User: The target is a bacterial DUF177 domain-containing protein, possibly just one domain of it: MYLDLRDVSEKSERFERTYVASALTSAKEDYLVKDDVSLVFDVRKTQEKYHLVGRLVTKLDLICCRCLEAYPRSVDSAFDLLYFPQVRNNGDGEFEVEEASLAVAFYHDEEIDLGQLVREQLYLLLPMKLLCVENCLGLCPICGINLNRDNCQCSTTWHDSRLADLRSVLDKR

The starting design is a 69-residue minibinder: SLEKAYKKAKELFLEIFRIIEPNGYSPKEKQKKFNELLEKYPDELKEIEKDPEAYKFFIEKIKKLLGLN

Predicted structure:
């Protein structure tokens, strides 16, 4: 999954790449890629720097941290990256970071690793807590059923909705 | 906000990773370079430190990058 920079001209040039989901599957990631990965982007070369601006489209399976069910997430994410040549030195080069410049990356061997670009964009996309829905009810702490789909009688706070009538009676005392 | 600190932690880690990981530093060189890089991001680090969970996430990622336990 590489862009050969020898194919890049001086003018802005559009590239389209599609990769099968298995090309990006990793056991160490918090996501499973479930669809083809589509990259559509423009590349502009300035001296030895390459500016990549485009979109990443795919679909993920994620695991809800509350109910432990798998749920899908569609990805349509923009990226705007500036690639600098990697300098293989003692590593004493100074590099300043601005908030906008946190989109700086490095290339070597006249190639950009598009697989790594995808992994980085997906890493940045995910929130701290993965929830299938914002108000996921999770699992019953006693019997372990998924409270979004089923009911149980282990903790009957739902019975409190019927106590609303009783509460109005008690308040009138 | 909590989500803001976590996002900053991920972004800062990725920037540090992109500088350190590809250069093949020894463990001592990684730690020296990391310390130098931290001095360039005081505001980002302050934002991350506001949320204990975001800070823990950032530190665990850094430990793995530097080969520490």
């Amino acid at each position: 999954m590489y862009l050969d920079l020898r194919d890049v001209s001086e003018k802005s040039e559009r590239f389209e790449r599609t990769y099968v989901a298995s090309a990006l599957t990793s056991a160490k990631e918090d996501y499973l890629v479930k669809d083809d990965v589509s990259l559509v982007f423009d590349v502009r070369k300035t001296q030895e720097k390459y500016h990549l601006v485009g979109r990443l489209v795919t679909k993920l399976d994620l695991i809800c941290c509350r109910c432990l069910e798998a749920y899908p997430r569609s990805v349509d994410s923009a990226f705007d990256l500036l690639y600098f040549p990697q300098v293989r030195n003692n590593g004493d080069g100074e590099f300043e970071v601005e908030e906008a410049s946190l989109a700086v990356a490095f290339y070597h061997d006249e190639e950009i690793d598009l697989g790594q670009l995808v992994r980085e964009q997906l890493y940045l996309l995910l929130p701290m807590k993965l929830l299938c829905v914002e108000n996921c009810l999770g699992l019953c702490p006693i019997c372990g059923i998924n409270l979004n789909r089923d009911n149980c009688q282990c903790s009957t706070t739902w019975h409190d909705s019927r106590l609303a009538d009783l509460r109005s009676v008690l308040d009138k005392r | 906000s909590l989500e803001k600190a976590y996002k900053k932690a991920k972004e800062l880690f990725l920037e540090i990773f992109r500088i350190i990981e590809p250069n093949g530093y020894s463990p001592k060189e990684k730690q020296k370079k990391f310390n130098e890089l931290l001095e360039k991001y005081p505001d980002e680090l302050k934002e991350i430190e506001k949320d204990p969970e975001a800070y823990k996430f950032f530190i665990e990622k850094i430990k793995k990058l530097l080969g520490l336990n």

How does it sit?

Expert: Mostly through its first helix. Binder Y6 lies against target P127 and M128, K10 hydrogen-bonds to the backbone of target Y123, L124 and L126, and L14 rests on target E120 and L124. Binder R18 forms a salt bridge with target E120 and a hydrogen bond to the backbone of V104, while I19 meets target F106. From helix 4, binder E53 reaches target M128.

All structures and binding effects here are computed predictions, not experimental measurements.

User: With that design as the reference, what do the binder changes L2W and Y25N do?

Expert: Predicted binding is weaker. L2 in helix 1 only grazes target M128, and the loop residue Y25 has no stable contact. The variant cannot be placed reliably, so the contacts do not say whether the bulky tryptophan or the lost aromatic ring is responsible.

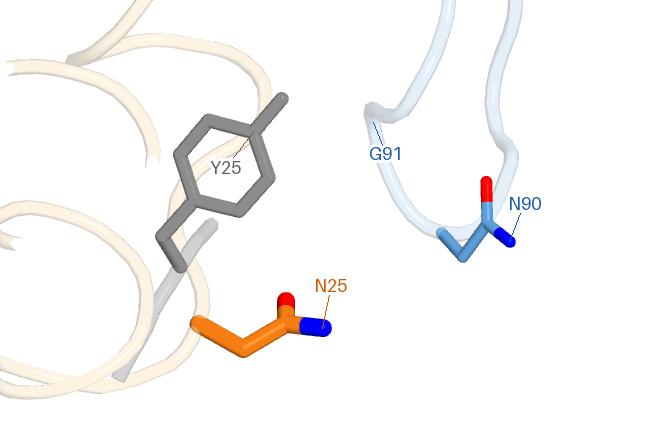
Y25N overlaid on the reference pose near target N90 and G91, with the old side chain gray, the new one orange and target residues blue. Here and below, any dashes link polar atoms that lie close in one sampled model; some don't hold up in repeat predictions, and the text doesn't count them.

User: What about E11Q, F13N and Y41L?

Expert: Predicted affinity is far lower. In helix 1, E11 and F13 just brush target L124 and Y123 respectively, while loop residue Y41 has no lasting contact. No dependable pose emerges. Replacing two aromatic residues might disturb the binder's own packing, but no single change can be blamed.

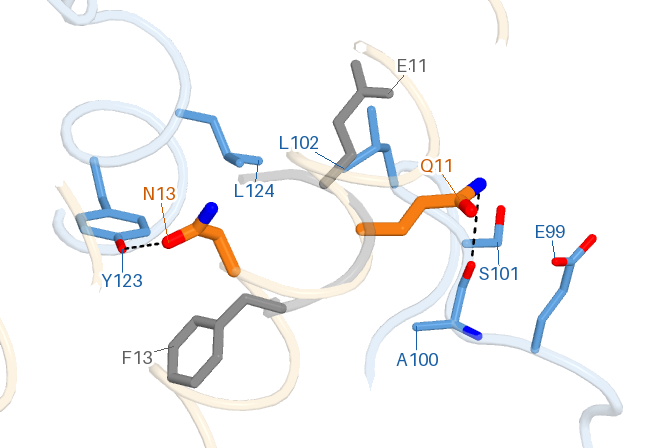
E11Q and F13N with target L102, Y123 and L124.

User: And Y6F alone?

Expert: It is far inferior by the score. The tyrosine in helix 1 lies on target P127 and M128, and phenylalanine removes only its hydroxyl. Yet the pose becomes uncertain, which the contacts do not explain.

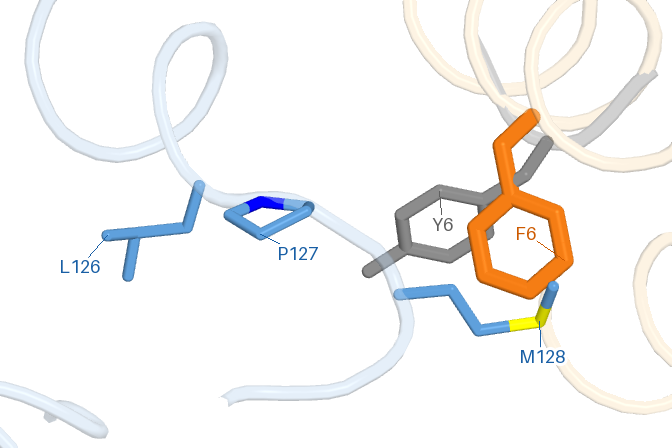
Y6F overlaid on the reference pose beside target L126, P127 and M128.

User: How do K10Q, K33E and D51M fare?

Expert: Predicted binding is much weaker, and the binder has no trustworthy placement. K33 in helix 2 only skims target G91 and D92, and loop residue D51 has no regular partner. K10 has the most to lose: backbone carbonyls at the end of the target helix around Y123 and L124 suit a positive amine, and glutamine is shorter and neutral. That makes K10Q the likeliest cause, though it is not isolated.

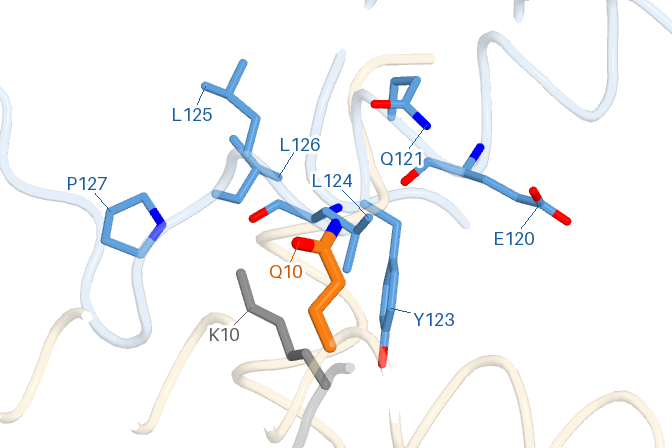
K10Q overlaid on the reference pose among target Y123, L124 and L126.

User: What does L38I do?

Expert: Predicted affinity is about the same. Neither side chain at this helix 2 position holds a target contact. Elsewhere, binder E11 gains target L102, and I19 and K33 gain target F95, while K10 and P22 lose hydrogen bonds to target Y123 and Q86. The starting design remains the reference.

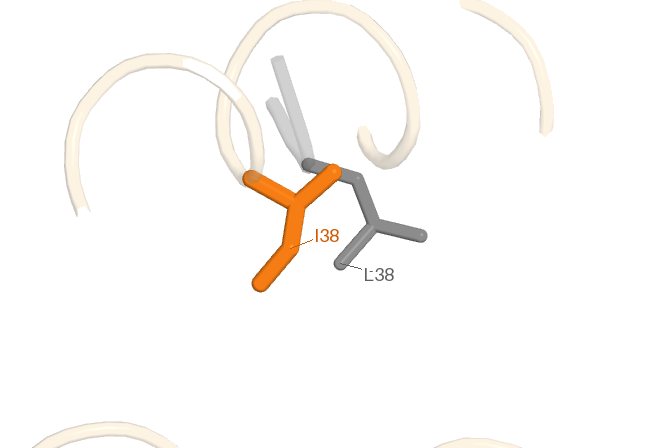
L38I, with no target residue close enough to draw.

User: Suppose a step combines Y6F, E15F and L38I?

Expert: This is superior by the score and becomes the reference. F6 keeps the contacts with target P127 and M128, and I38 stays off the interface. In helix 1, E15 had no steady partner, whereas F15 settles against target L102, as does binder Y41. K10 loses one backbone hydrogen bond to target Y123.

Covering a leucine with an aromatic ring is a plausible gain, especially as neither other change helps the starting design alone. Still, E15F is not tested separately.

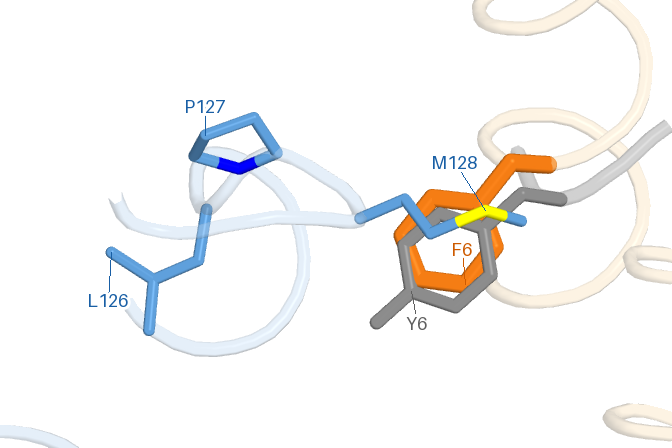
Y6F beside target L126, P127 and M128.

User: What happens with R18Y?

Expert: Predicted affinity is much lower. From helix 1, arginine stretches across target V104, A105 and F106, bonding to the V104 backbone and pairing with E120. Tyrosine cannot form that salt bridge, which may be why the pose is no longer well defined.

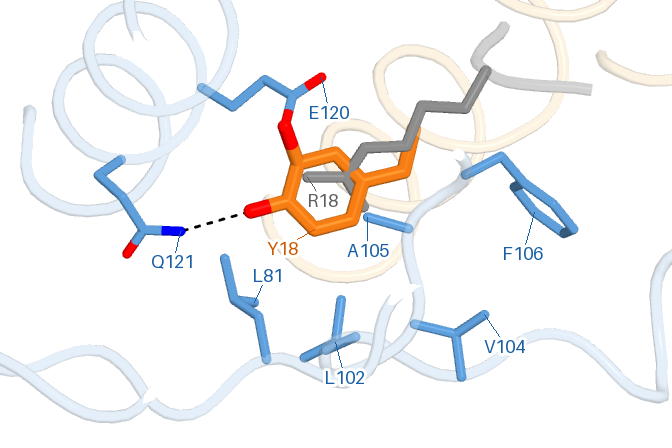
R18Y with target V104, A105, F106 and E120.

User: And F13G with K64E?

Expert: Predicted binding is stronger, so both changes join the reference. G13 gives up the phenylalanine's faint contact with target Y123, and position 64 in helix 4 has no consistent target contact before or after. The contacts do not explain the gain, and glycine usually destabilizes a helix, so no general rule follows.

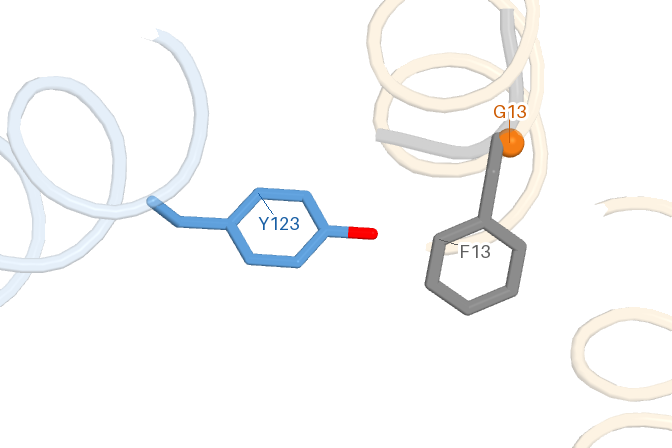
F13G near target Y123.

User: How about E3A and K10E?

Expert: The pair is far inferior by the score, with no reliable pose. E3, early in helix 1, had rested on target P127. K10 had donated hydrogen bonds to the backbone of target Y123 and L126, which a negatively charged glutamate cannot do. This fits the step containing K10Q, although both include other changes.

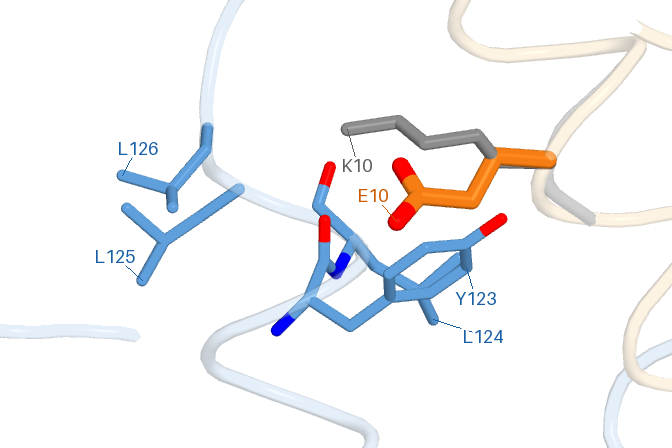
K10E overlaid on the reference pose near target Y123, L124 and L126.

User: What does E3P do by itself?

Expert: Predicted binding is far weaker. Position 3 loses its contact with target P127, and binder R18 no longer packs against target V104. Proline may fit the start of this helix poorly, or its compact ring may simply lack glutamate's reach.

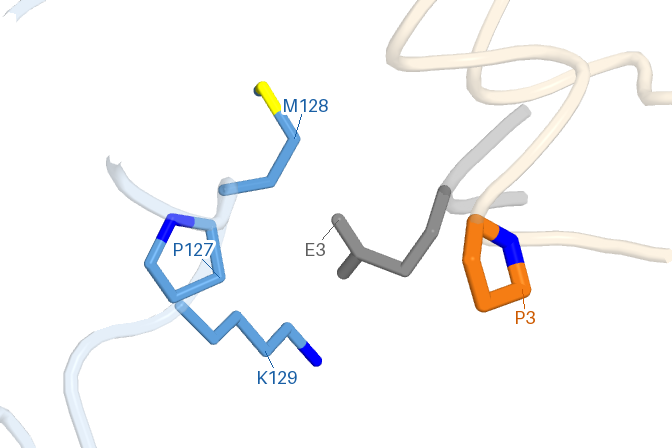
E3P near target P127, M128 and K129.

User: And I19V?

Expert: Predicted affinity is essentially unchanged, and the reference keeps I19. Valine is one carbon smaller but still meets target F106 from helix 1, so a branched hydrophobic side chain seems sufficient.

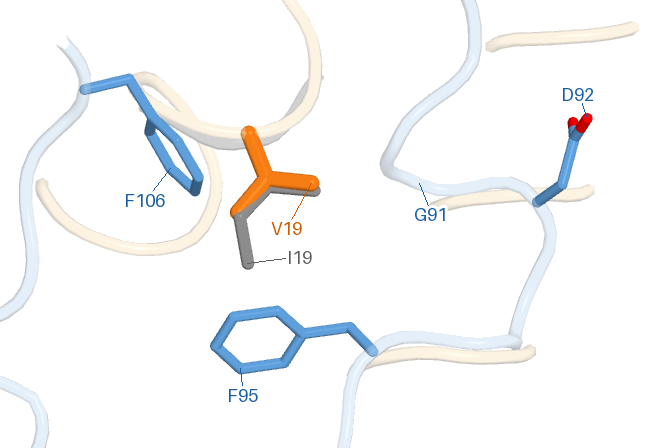
I19V with target G91, D92, F95 and F106.

User: What about I19A?

Expert: Predicted affinity is far lower. Alanine contacts target F95 instead of F106, and the pose shifts. A lone methyl group is probably too small to hold the helix where isoleucine or valine does.

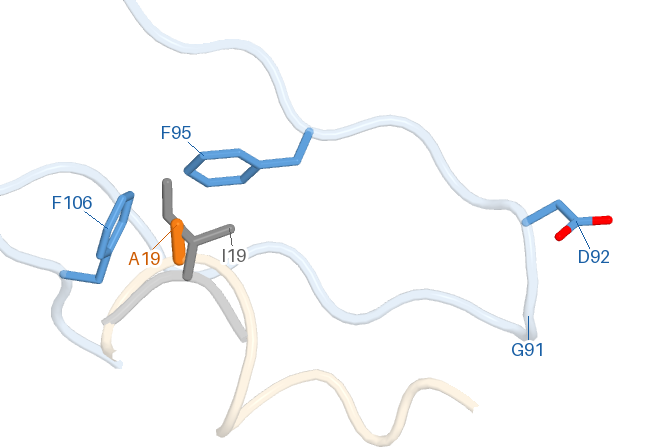
I19A with target G91, D92, F95 and F106.

User: How does a step with F6Y, L14Y and N23P come out?

Expert: It is far inferior by the score, and its placement is uncertain. All three are in helix 1. F6 had covered target P127 and M128, L14 had sat against target E120 and L124, and N23 had lightly touched the target around Q86 and N89. Tyrosine might crowd position 14, and proline might distort the backbone, but their effects cannot be separated.

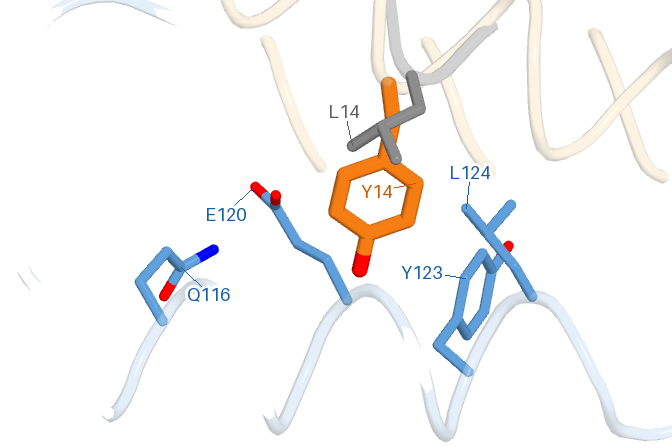
L14Y with target Q116, E120, Y123 and L124.

User: And R18L with K33Q?

Expert: Predicted binding is much weaker, without a credible pose. K33 had only a glancing contact with target D92. Leucine at 18 can supply neither the salt bridge to target E120 nor the side-chain hydrogen bond to V104. Together with R18Y, this suggests that hydrophobic bulk cannot replace arginine.

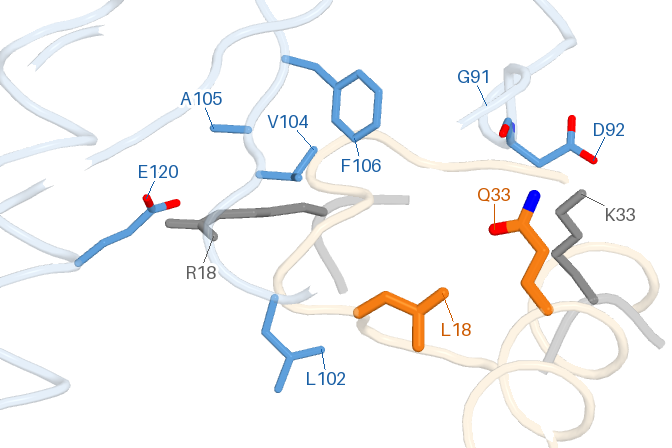
R18L and K33Q overlaid on the reference pose near target D92, V104, F106 and E120.

User: What does I19S give?

Expert: Much lower predicted affinity. Where isoleucine packs against target F106, serine scarcely reaches F95 or F106. Small and polar, it presumably offers these rings too little nonpolar surface, in line with the alanine result.

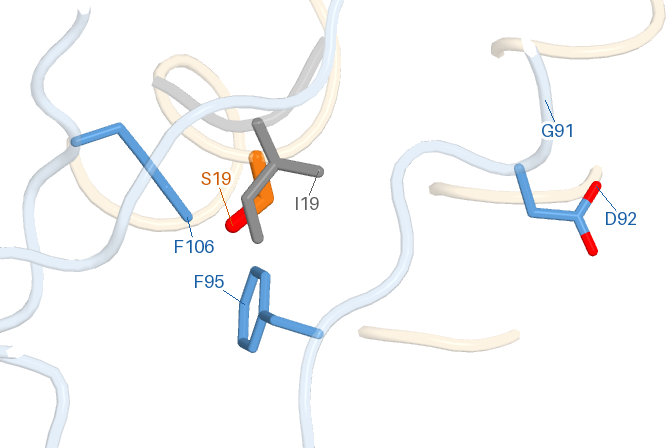
I19S with target G91, D92, F95 and F106.

User: What about F57Y?

Expert: Predicted binding is stronger, and this becomes the reference. The phenylalanine in helix 4 only grazes target Y123, whereas tyrosine hydrogen-bonds to it. Binder I19 and N23 also gain hydrogen bonds with target N89, and I19 meets target G91, though R18 loses its packing against V104. The added hydroxyl likely helps by anchoring helix 4 while keeping the ring.

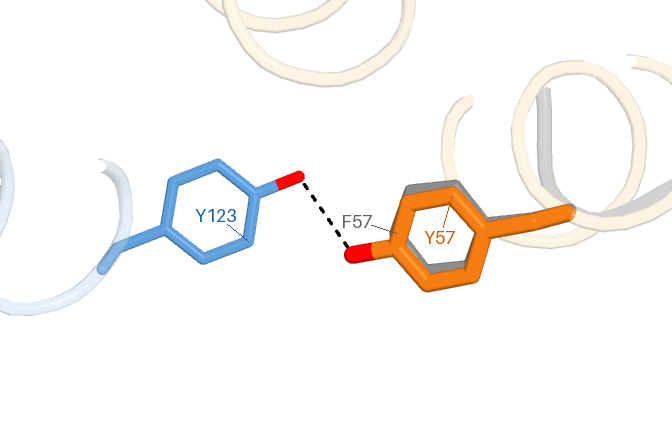
F57Y beside target Y123.

User: And L12I?

Expert: It is inferior by the score. Leucine in helix 1 sits against target L102, which isoleucine hardly reaches. Binder I19 loses target G91 and F106, and N23 loses its hydrogen bond to target Q86. Binder Y57 gains target M128 and K61 forms a salt bridge with target D30, evidently without compensating. Branching nearer the backbone may be the wrong shape here.

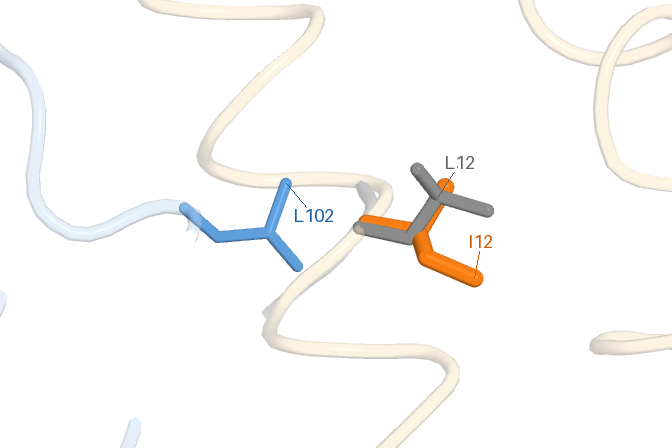
L12I beside target L102.

User: What does F6Y do on its own?

Expert: Predicted affinity is lower, so F6 stays. Both rings lie on target P127 and M128, but with tyrosine, binder I19 and N23 lose hydrogen bonds to target N89, and I19 leaves target G91. Since Y6F alone is strongly unfavorable in the starting design, the preferred ring appears to depend on the rest of the binder.

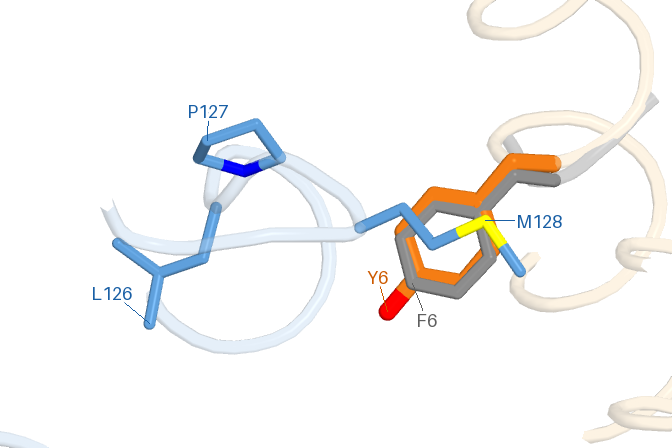
F6Y beside target L126, P127 and M128.

User: Which design is best overall?

Expert: The one carrying Y6F, F13G, E15F, L38I, F57Y and K64E. It has a confidently modelled interface and is far superior to the start by the score.

Its sequence is: SLEKAFKKAKELGLFIFRIIEPNGYSPKEKQKKFNELIEKYPDELKEIEKDPEAYKYFIEKIKELLGLN

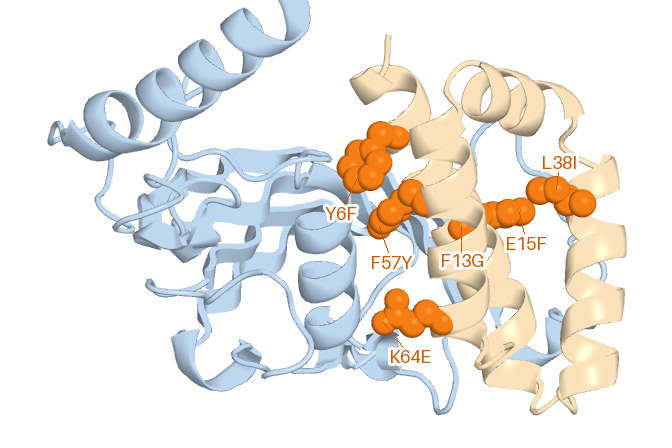
The final complex, with the target pale blue, the binder pale orange and side chains that differ from the start as orange spheres.

User: What does this target want from a binder?

Expert: The predictions favor a helix with two positive anchors: lysine at binder position 10 for the backbone of target Y123, L124 and L126, and arginine at 18 for target E120 and the V104 backbone.

Around them, they favor hydrophobic coverage: a ring at 6 over target P127 and M128, phenylalanine in the final context; leucine at 12 and probably phenylalanine at 15 against target L102; leucine at 14 against target L124; and isoleucine or valine at 19 against target F106. At the edges, tyrosine at 57 hydrogen-bonds to target Y123, and N23 to target Q86 and N89.

They argue against replacing either anchor, though the evidence for K10 comes only from combined changes. They also disfavor alanine or serine at 19, isoleucine at 12 and proline at 3.